A phenylalanine, set between a serine and a leucine on one helical face, marked the binding site on the target, acyl carrier protein from Campylobacter. The binder was an antibody Fv. All structures and effects on binding reported here came from computation, not experiment.

Target sequence: MQEITEILQSVRGDIDFTNATNLVSDGIITSFDILQIVMKLEEEFDIEIEPQYIEPENFNSAKAIKEMIEKLKNAN

Starting design: VH: QVQLVQSGAEVKKPGASVKVSCKAFGYTFTDHLMHWVRQAPGQGLEWVGWILPQAGKTNYAQKFQGRVTMTRDTSISTAYMELSRLRSDDTAVYYCARMSNRYDPIDIWGQGTMVTVSS VL: DIQMTQSPSSVSASVGDRVTIACRASESIGNRLNWYQQRPGKAPQLLIYAASNLESGVPSRFSGSGSGTDFTLTINSLQPEDFATYYCQQNEYLKATFGGGTKLEIK

Modelled complex:
């Protein structure tokens, strides 16, 4: 969880991701932010995040991102 | 200043492939997502997909999955779109289009490349 | 996938008229809706981003409103150069989905 929060803050240092929700749904982060986050997550966790996973339920919070990462790691 | 310059018009036979180039000027090519959008004569705008030039990551509209390949050469700030197994309803103007990082609209469009597919 | 429905498909108006064009998303997209103008034979140009923000250099007679699913482009006091086709476009979820377009013709 700390690793995920650090990645998110490296892309958007102006946001406190600890309790933030609806990041995508409310337009708090941009599409370019999401893509930068995806690249950093792929590198950190040695996974591939296919574009179909880039949906609000997966990226609306740090918790949602963590759950998606764990799902992708376990499927390998 | 900031502009996207595309390769020239193409005439192709059904079953062939076409590769359109798009060279970026006046901005850092790897800092912006690049869309490809097409427009058949007299019709509306249709999204084909995007490429993230920094990493080469792509996302294609389902209609084009398996027929489109988007690539780039960051050393010359150029994006490419290749469409294979062409058919007559692929006749369209193909645009490359830069995404702005301020709320993600498309803010810069190439001049368009006409691709005509005829027997 | 999110579908964008644009209405009307065409409208006839005179110089000086006020025109309103509607765009509806199949699900909520917040304010992630953009408007483009395309003059005949030209590439599209950005008019409005994030539902209501005017792009630099766009005349103030253009305005956008709405959020969620229902959006409106308004052109006050039409000028000869405004006769073009207008497209809305959603950019949520790293996709770019366009409405069908509204052709604005001289009456």
């Amino acid at each position: 969880m700390q690793e995920i929060t650090e990645i998110l803050q490296s892309v958007r240092g102006d946001i406190d991701f600890t309790n933030a929700t609806n990041l995508v749904s409310d337009g708090i982060i941009t599409s370019f932010d999401i893509l930068q986050i995806v690249m950093k997550l792929e590198e950190e966790f040695d996974i591939e995040i296919e574009p179909q996973y880039i949906e609000p339920e997966n990226f609306n919070s740090a918790k949602a991102i963590k759950e998606m990462i764990e799902k992708l790691k376990n499927a390998n | 200043q900031v502009q996207l310059v595309q390769s020239g018009a193409e005439v192709k036979k059904p079953g062939a492939s076409v590769k359109v180039s798009c060279k970026a000027f006046g901005y850092t090519f790897t800092d912006h997502l690049m869309h490809w959008v097409r427009q058949a004569p007299g019709q509306g705008l249709e999204w084909v997909g995007w490429i993230l030039p920094q990493a080469g990551k792509t996302n294609y509209a389902q209609k084009f999955q398996g027929r489109v390949t988007m690539t780039r050469d960051t050393s010359i700030s150029t994006a490419y779109m290749e469409l294979s197994r062409l058919r007559s309803d692929d006749t369209a103007v193909y645009y490359c289009a830069r995404m702005s990082n301020r709320y993600d609209p498309i803010d810069i469009w190439g001049q368009g490349t006409m691709v005509t597919v005829s027997s | 996938d999110i579908q964008m429905t644009q209405s009307p498909s065409s409208v006839s108006a005179s110089v000086g008229d006020r025109v309103t064009i509607a765009c509806r998303a199949s699900e909520s997209i917040g304010n992630r809706l953009n408007w483009y103008q395309q003059r005949p034979g030209k590439a599209p140009q950005l008019l409005i981003y994030a539902a209501s923000n005017l792009e630099s250099g766009v005349p103030s007679r253009f305005s956008g409103s709405g959020s969620g699913t229902d959006f409106t482009l308004t052109i006050n006091s039409l000028q000869p150069e405004d006769f073009a086709t207008y497209y809305c476009q959603q950019n949520e979820y790293l996709k770019a989905t366009f409405g069908g377009g509204t052709k604005l013709e001289i009456k």

Binder residues are labelled HC (heavy chain) or LC (light chain), and unlabelled residues belong to the target. Numbering is sequential along each chain. Each variant was made from, and compared with, the best design so far, called the incumbent.

As a result of LC Tyr93Ser, predicted affinity decreased. The tyrosine, in CDR-L3, had rested against target Val24 and Pro56, whereas serine made no stable contact, probably because it was too small to reach them. Neighbouring LC Leu94 also lost its contact with Leu35.

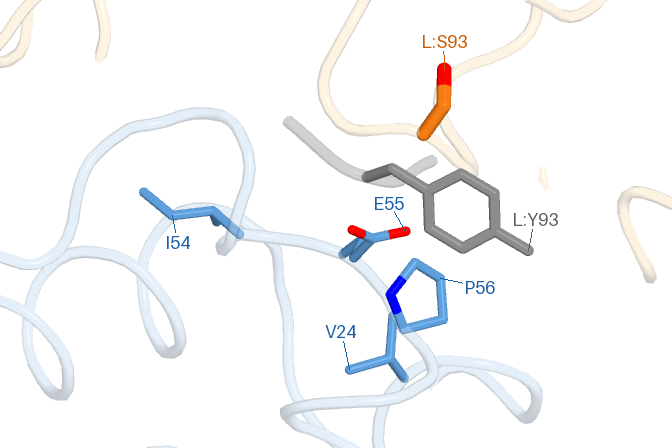
LC Tyr93Ser is shown with the old side chain in gray, the new one in orange, and target Val24, Ile54, Glu55 and Pro56 in blue. The close-ups each come from a single predicted structure, whose polar contacts are dashed; only those that persist from model to model count as bonds in the text.

Under LC Tyr93Asp, computed affinity for the target went down. The same contacts disappeared, and a new hydrogen bond from LC Arg32 to the Val24 backbone did not compensate. A short, charged side chain seemed ill suited to this largely nonpolar patch.

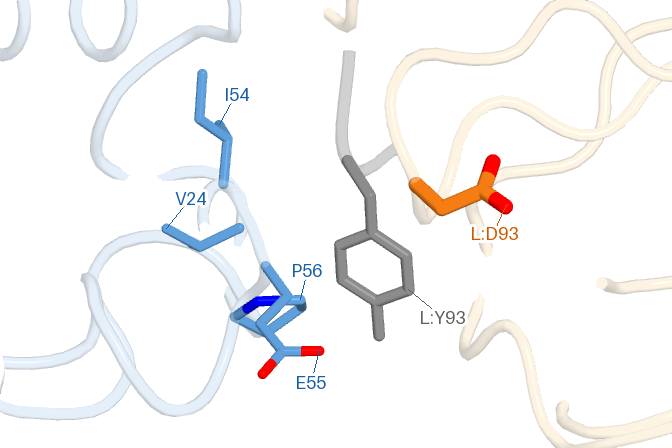
LC Tyr93Asp is shown beside target Val24, Ile54, Glu55 and Pro56.

Carrying LC Lys95Arg, the binder was predicted to attach with about equal firmness. Neither residue at this CDR-L3 position engaged the target consistently, which may explain why exchanging one positive side chain for another mattered little. The lysine was retained.

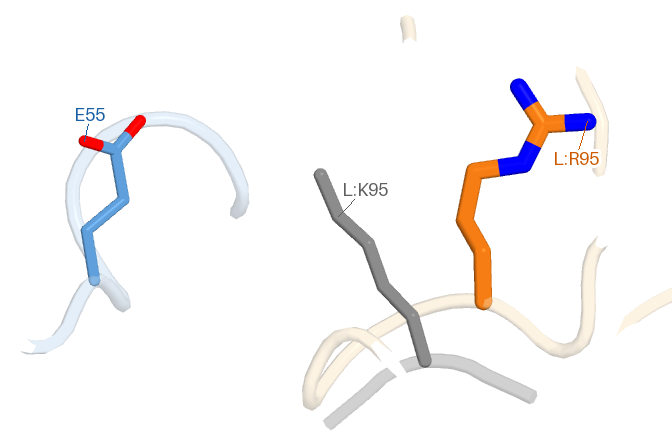
LC Lys95Arg is shown with target Glu55.

In the LC Leu94Arg variant, the binder's modelled hold on the target was far weaker. The CDR-L3 leucine had fitted against Ser31, Leu35 and Ile54, where a long, charged side chain would probably be costly to bury. No reliable complex was obtained, so the arginine's contacts could not be assessed.

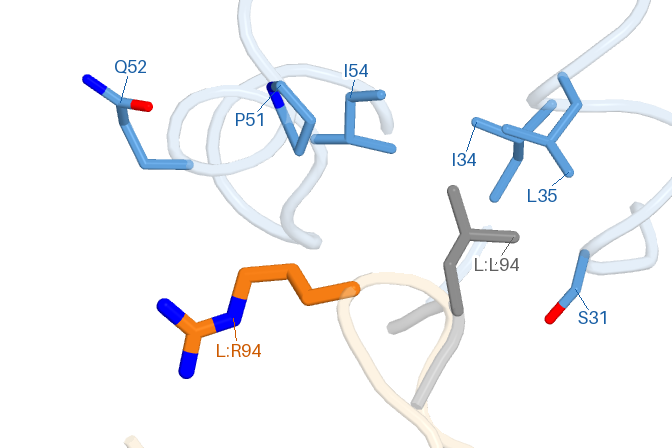
LC Leu94Arg is shown among target Ser31, Ile34, Leu35 and Ile54.

The HC Asp104Gly variant, modelled in complex with the target, appeared to be a much weaker binder. The aspartate, in CDR-H3, had lain against Thr30 and Ser31 and formed hydrogen bonds to both the backbone and the side chain of Ser31. Glycine has no side chain to accept such bonds, and the variant could not be placed with confidence.

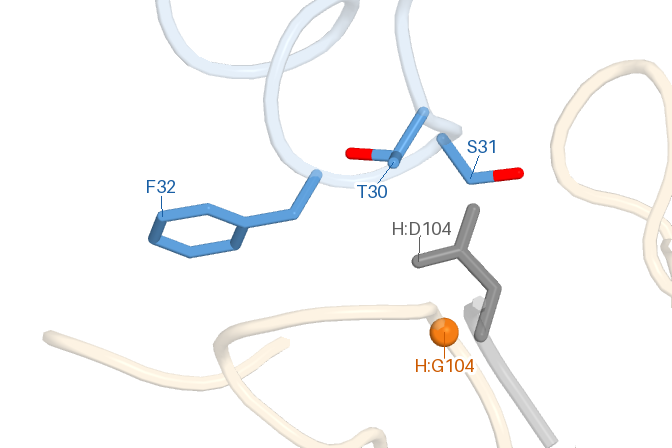
HC Asp104Gly is shown with target Thr30, Ser31 and Phe32.

As a result of HC Asp31Met and HC Asp104His together, predicted affinity decreased sharply. HC Asp31, in CDR-H1, had only grazed Phe32, so losing the hydrogen-bonding carboxylate of HC Asp104 was the likelier cause. However, the binding geometry was uncertain, and neither mutation was tested alone.

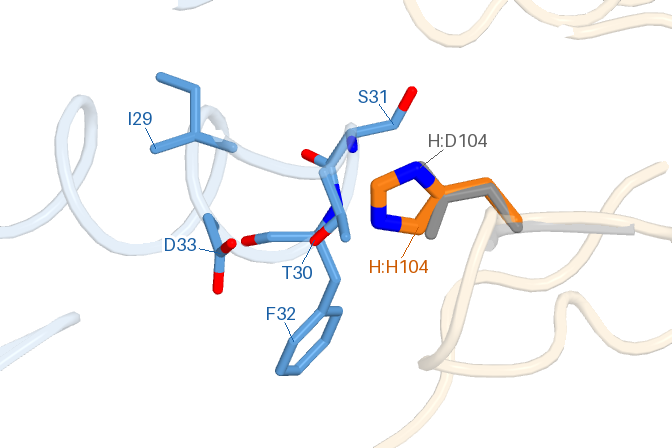
HC Asp104His is shown near target Thr30, Ser31 and Phe32, with the variant superimposed on the incumbent's pose.

Under LC Tyr93Asn, expected affinity went down. Asparagine gave up the contacts with Val24 and Pro56, although LC Leu94 kept its contact with Leu35 this time. This suggested that losing the tyrosine's own packing was costly, even without an added charge.

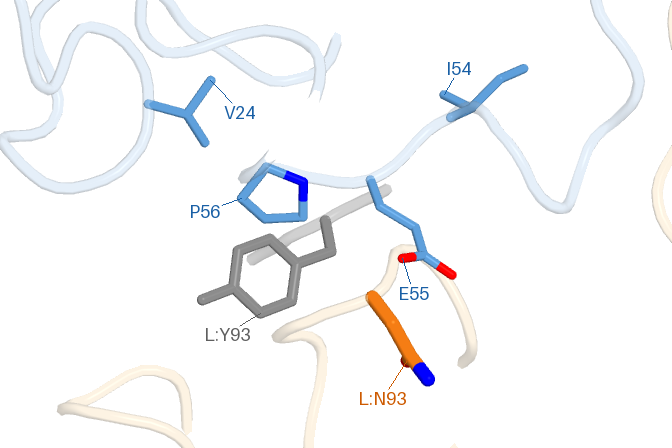
LC Tyr93Asn is shown beside target Val24, Ile54, Glu55 and Pro56.

Carrying HC Lys57Arg, the binder was predicted to attach more firmly, and this variant became the incumbent. Both residues at this CDR-H2 position formed a salt bridge with Glu42 and a hydrogen bond to the Ile49 backbone. Elsewhere, HC Asn101 lost its packing against Phe32. The contacts alone did not explain the gain, though arginine's broad guanidinium group may have bridged its partners with better geometry.

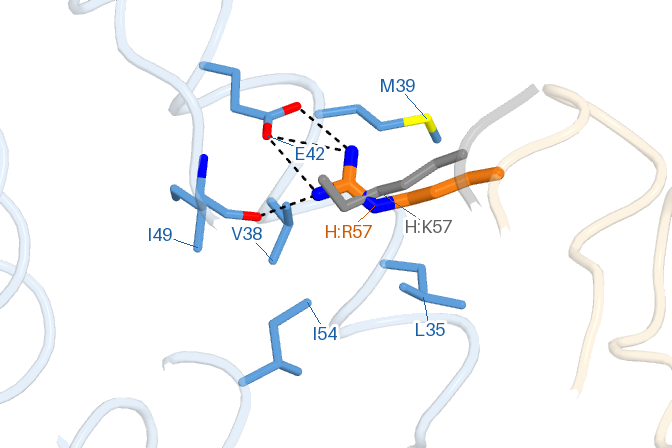
HC Lys57Arg is shown with target Val38, Met39, Glu42 and Ile49.

In the HC Arg57Val variant, the computed hold on the target was much weaker. Valine, short and uncharged, could replace neither the salt bridge to Glu42 nor the hydrogen bond to Ile49, and it found no lasting contact of its own.

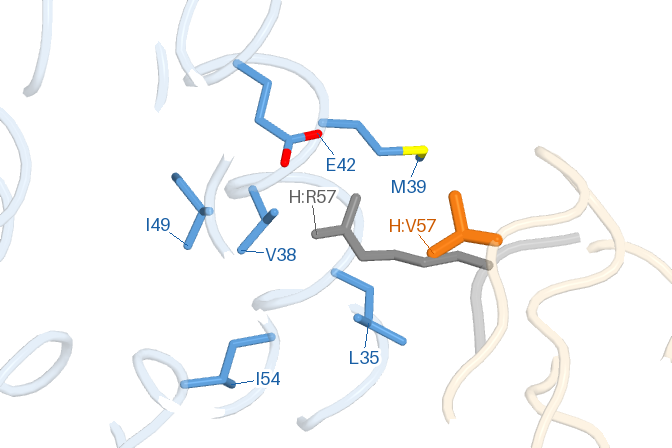
HC Arg57Val is shown with target Val38, Met39, Glu42 and Ile49.

The LC Tyr93Asp variant, now modelled on the HC Arg57 background, again appeared to be a weaker binder. In this incumbent the tyrosine lay against Val24, Ile34, Ile54, Glu55 and Pro56, with hydrogen bonds to the backbone of Ile54 and Glu55. Aspartate merely brushed Ile54, apparently leaving most of that patch uncovered.

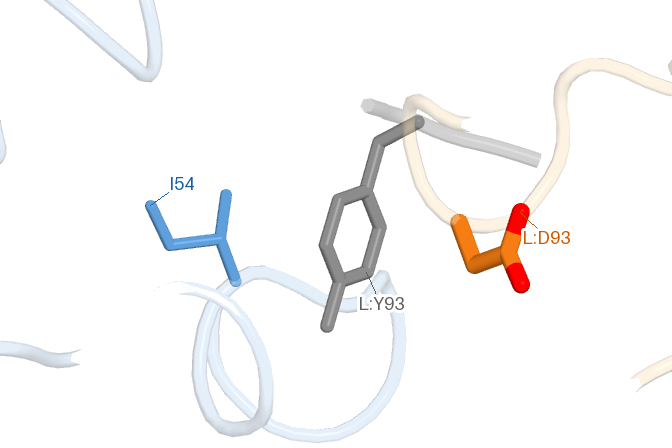
LC Tyr93Asp is shown near target Ile54, with the incumbent superimposed on the variant's pose.

As a result of HC Arg57Met and HC Asn59Leu, both in CDR-H2, predicted affinity decreased. The methionine settled against Met39 but lacked the polar links to Glu42 and Ile49, while the leucine contacted Pro51 as asparagine had. The lost links were the more plausible cause, although the mutations were not separated.

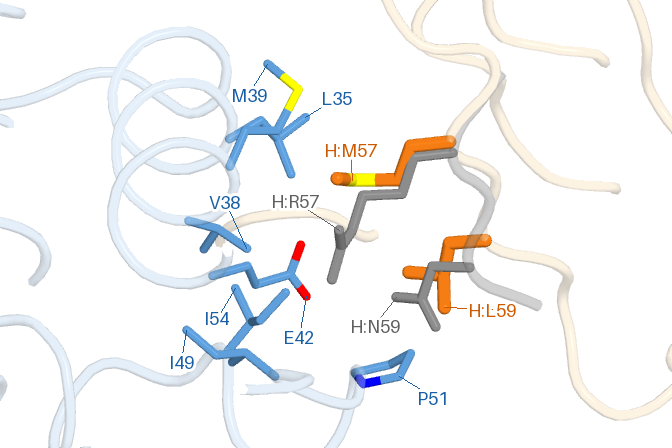
HC Arg57Met and HC Asn59Leu are shown with target Met39, Glu42, Ile49 and Pro51.

Under HC His32Met and LC Glu92His, computed affinity held about steady. The CDR-H1 methionine, like the histidine it replaced, made only marginal contact with Phe32. The new CDR-L3 histidine engaged Pro56 more fully than glutamate had, while HC Met99 lost contact with Ser31. These changes were either minor or offsetting, and neither mutation was kept.

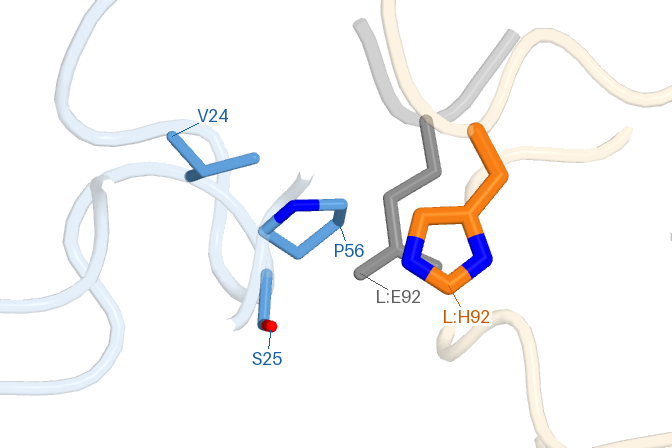
LC Glu92His is shown beside target Val24, Ser25 and Pro56.

Carrying HC Leu33Ile, the binder was expected to attach more firmly, and the mutation joined HC Lys57Arg in the incumbent. The CDR-H1 leucine had only skimmed Leu35, whereas isoleucine sat against both Ser31 and Leu35, although HC Met99 lost its Ser31 contact. Since the two side chains are the same size, branching closer to the backbone probably gave a better fit to the helix.

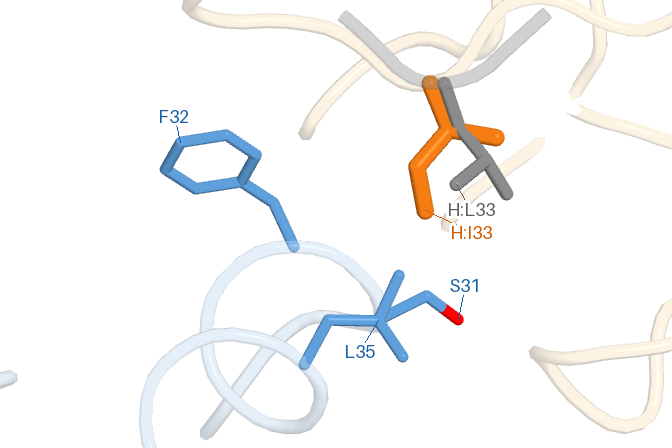
HC Leu33Ile is shown with target Ser31, Phe32 and Leu35.

In the HC Asp104Tyr variant, the predicted hold on the target was far weaker. The carboxylate that had bonded to Ser31 gave way to a bulky ring, and no dependable binding geometry emerged. Taken with the glycine and histidine variants, this pointed to a need for a compact hydrogen-bond acceptor.

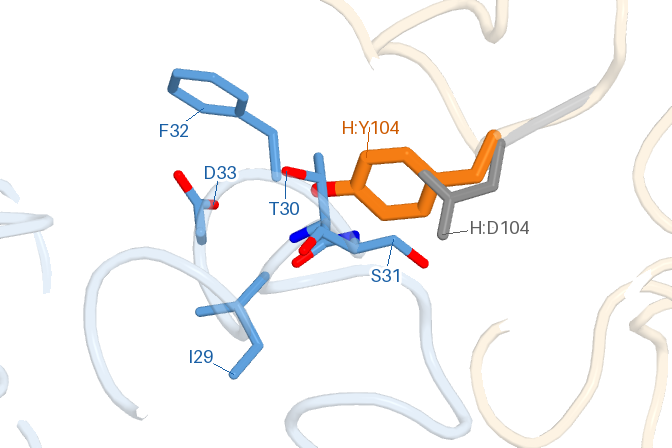
HC Asp104Tyr is shown near target Thr30, Ser31 and Phe32, with the variant superimposed on the incumbent's pose.

The variant combining HC Asn101Arg and LC Tyr93Met, modelled with the target, appeared to be a stronger binder, and both mutations were carried forward. In CDR-H3, arginine lay against Phe32, where asparagine had made only glancing contact with Thr30 and Phe32. Methionine kept the tyrosine's contacts with Val24, Ile54, Glu55 and Pro56 and also reached Ile34, perhaps through its flexibility. HC Asp104 regained contact with Thr30. The improvement could not be assigned to either mutation alone.

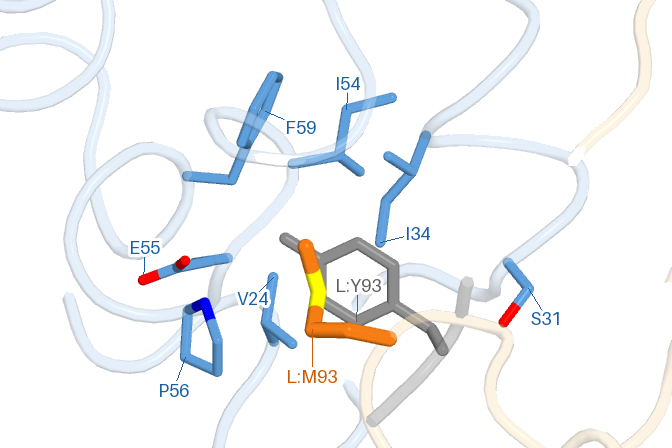
LC Tyr93Met is shown among target Val24, Ile34, Ile54, Glu55 and Pro56.

As a result of HC Ile33Trp, computed affinity decreased steeply. Isoleucine had contacted Ser31, Phe32 and Leu35, but tryptophan kept only Leu35. HC Trp50 also parted from Leu35, and HC Leu52 from Phe32 and Met39, while HC Gln54 gained a contact with Met39. The large indole probably crowded its neighbours away from the helix.

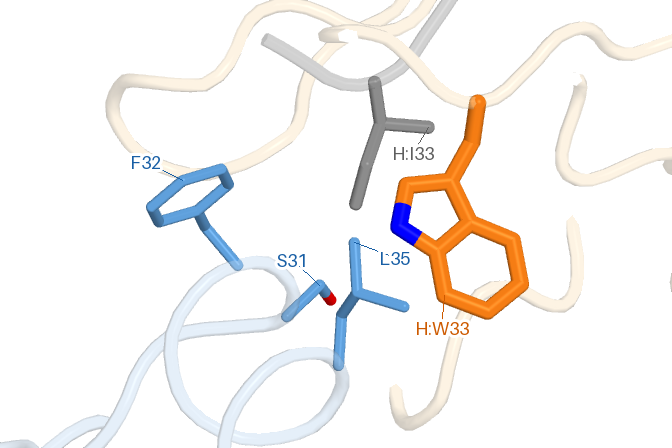
HC Ile33Trp is shown with target Ser31, Phe32 and Leu35.

Under HC Arg57Asn, predicted affinity went down. Asparagine lost the links to Glu42 and Ile49 and only grazed Leu35, and HC Ala55 no longer met Met39. Polarity without length or positive charge appeared insufficient here.

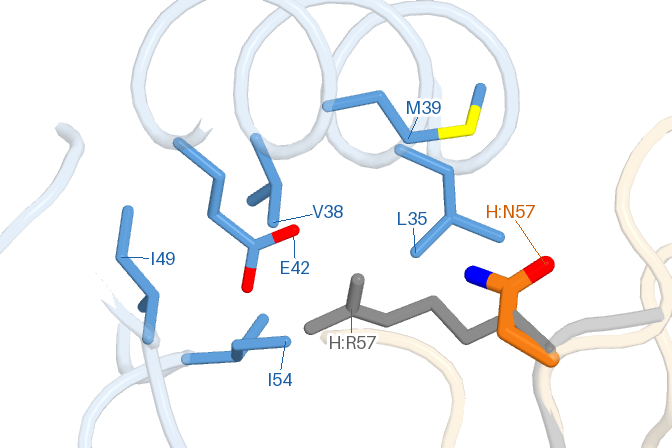
HC Arg57Asn is shown with target Leu35, Met39, Glu42 and Ile49.

Carrying HC Arg101Asn and LC Met93Asp, the binder was predicted to attach far less firmly. The restored asparagine still contacted Phe32, but aspartate gave up methionine's packing and placed a negative charge near Glu55. Lost packing and repulsion were consistent with the earlier aspartate variants at this position, although the HC reversion may also have contributed.

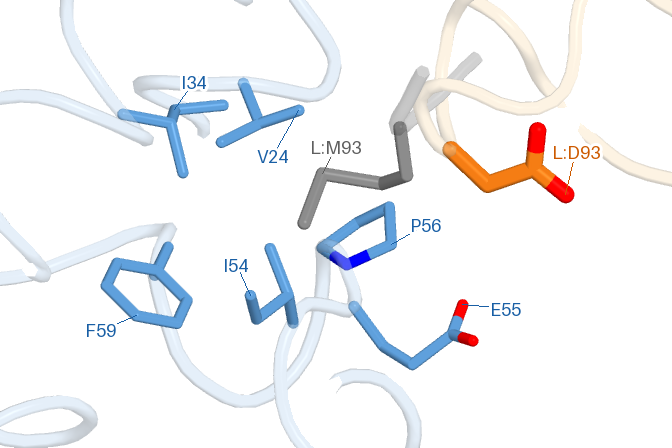
LC Met93Asp is shown among target Val24, Ile34, Ile54, Glu55 and Pro56.

The best design overall carried HC Leu33Ile, HC Lys57Arg, HC Asn101Arg and LC Tyr93Met. It was predicted to bind far more strongly than the starting design, and its interface was modelled with confidence.

Final design: VH: QVQLVQSGAEVKKPGASVKVSCKAFGYTFTDHIMHWVRQAPGQGLEWVGWILPQAGRTNYAQKFQGRVTMTRDTSISTAYMELSRLRSDDTAVYYCARMSRRYDPIDIWGQGTMVTVSS VL: DIQMTQSPSSVSASVGDRVTIACRASESIGNRLNWYQQRPGKAPQLLIYAASNLESGVPSRFSGSGSGTDFTLTINSLQPEDFATYYCQQNEMLKATFGGGTKLEIK

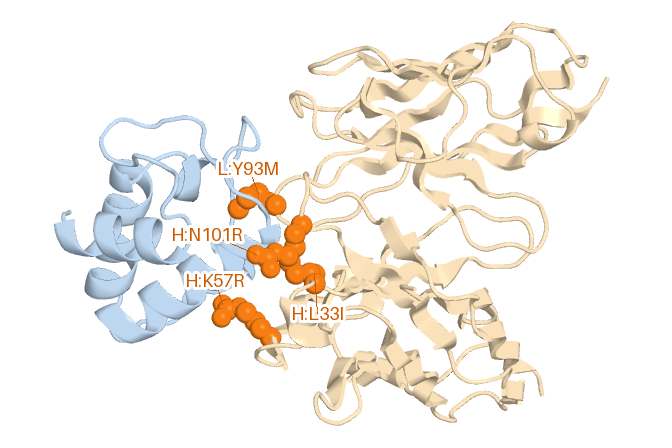
The whole final complex is shown with the target in pale blue, the binder in pale orange, and the side chains that differ from the start as orange spheres.

Overall, the predictions favored a closely fitted nonpolar surface over target Phe32, Leu35 and Met39, supplied by HC Ile33, HC Trp50, HC Leu52, HC Ala55 and LC Leu94. Isoleucine suited HC position 33 best of the residues tried. Around this core they favored two polar anchors: aspartate at HC position 104 to bond with Ser31, and a long, positive side chain at HC position 57, preferably arginine, to reach Glu42 and the Ile49 backbone. The patch formed by Val24, Ile34, Ile54 and Pro56 called for a large, mostly nonpolar residue at LC position 93. Tyrosine served there, and methionine did better when paired with HC Arg101 against Phe32.

The predictions argued against short polar or acidic residues at LC position 93, arginine at LC position 94, the bulk of tryptophan at HC position 33, uncharged residues at HC position 57, and removal of the HC Asp104 carboxylate.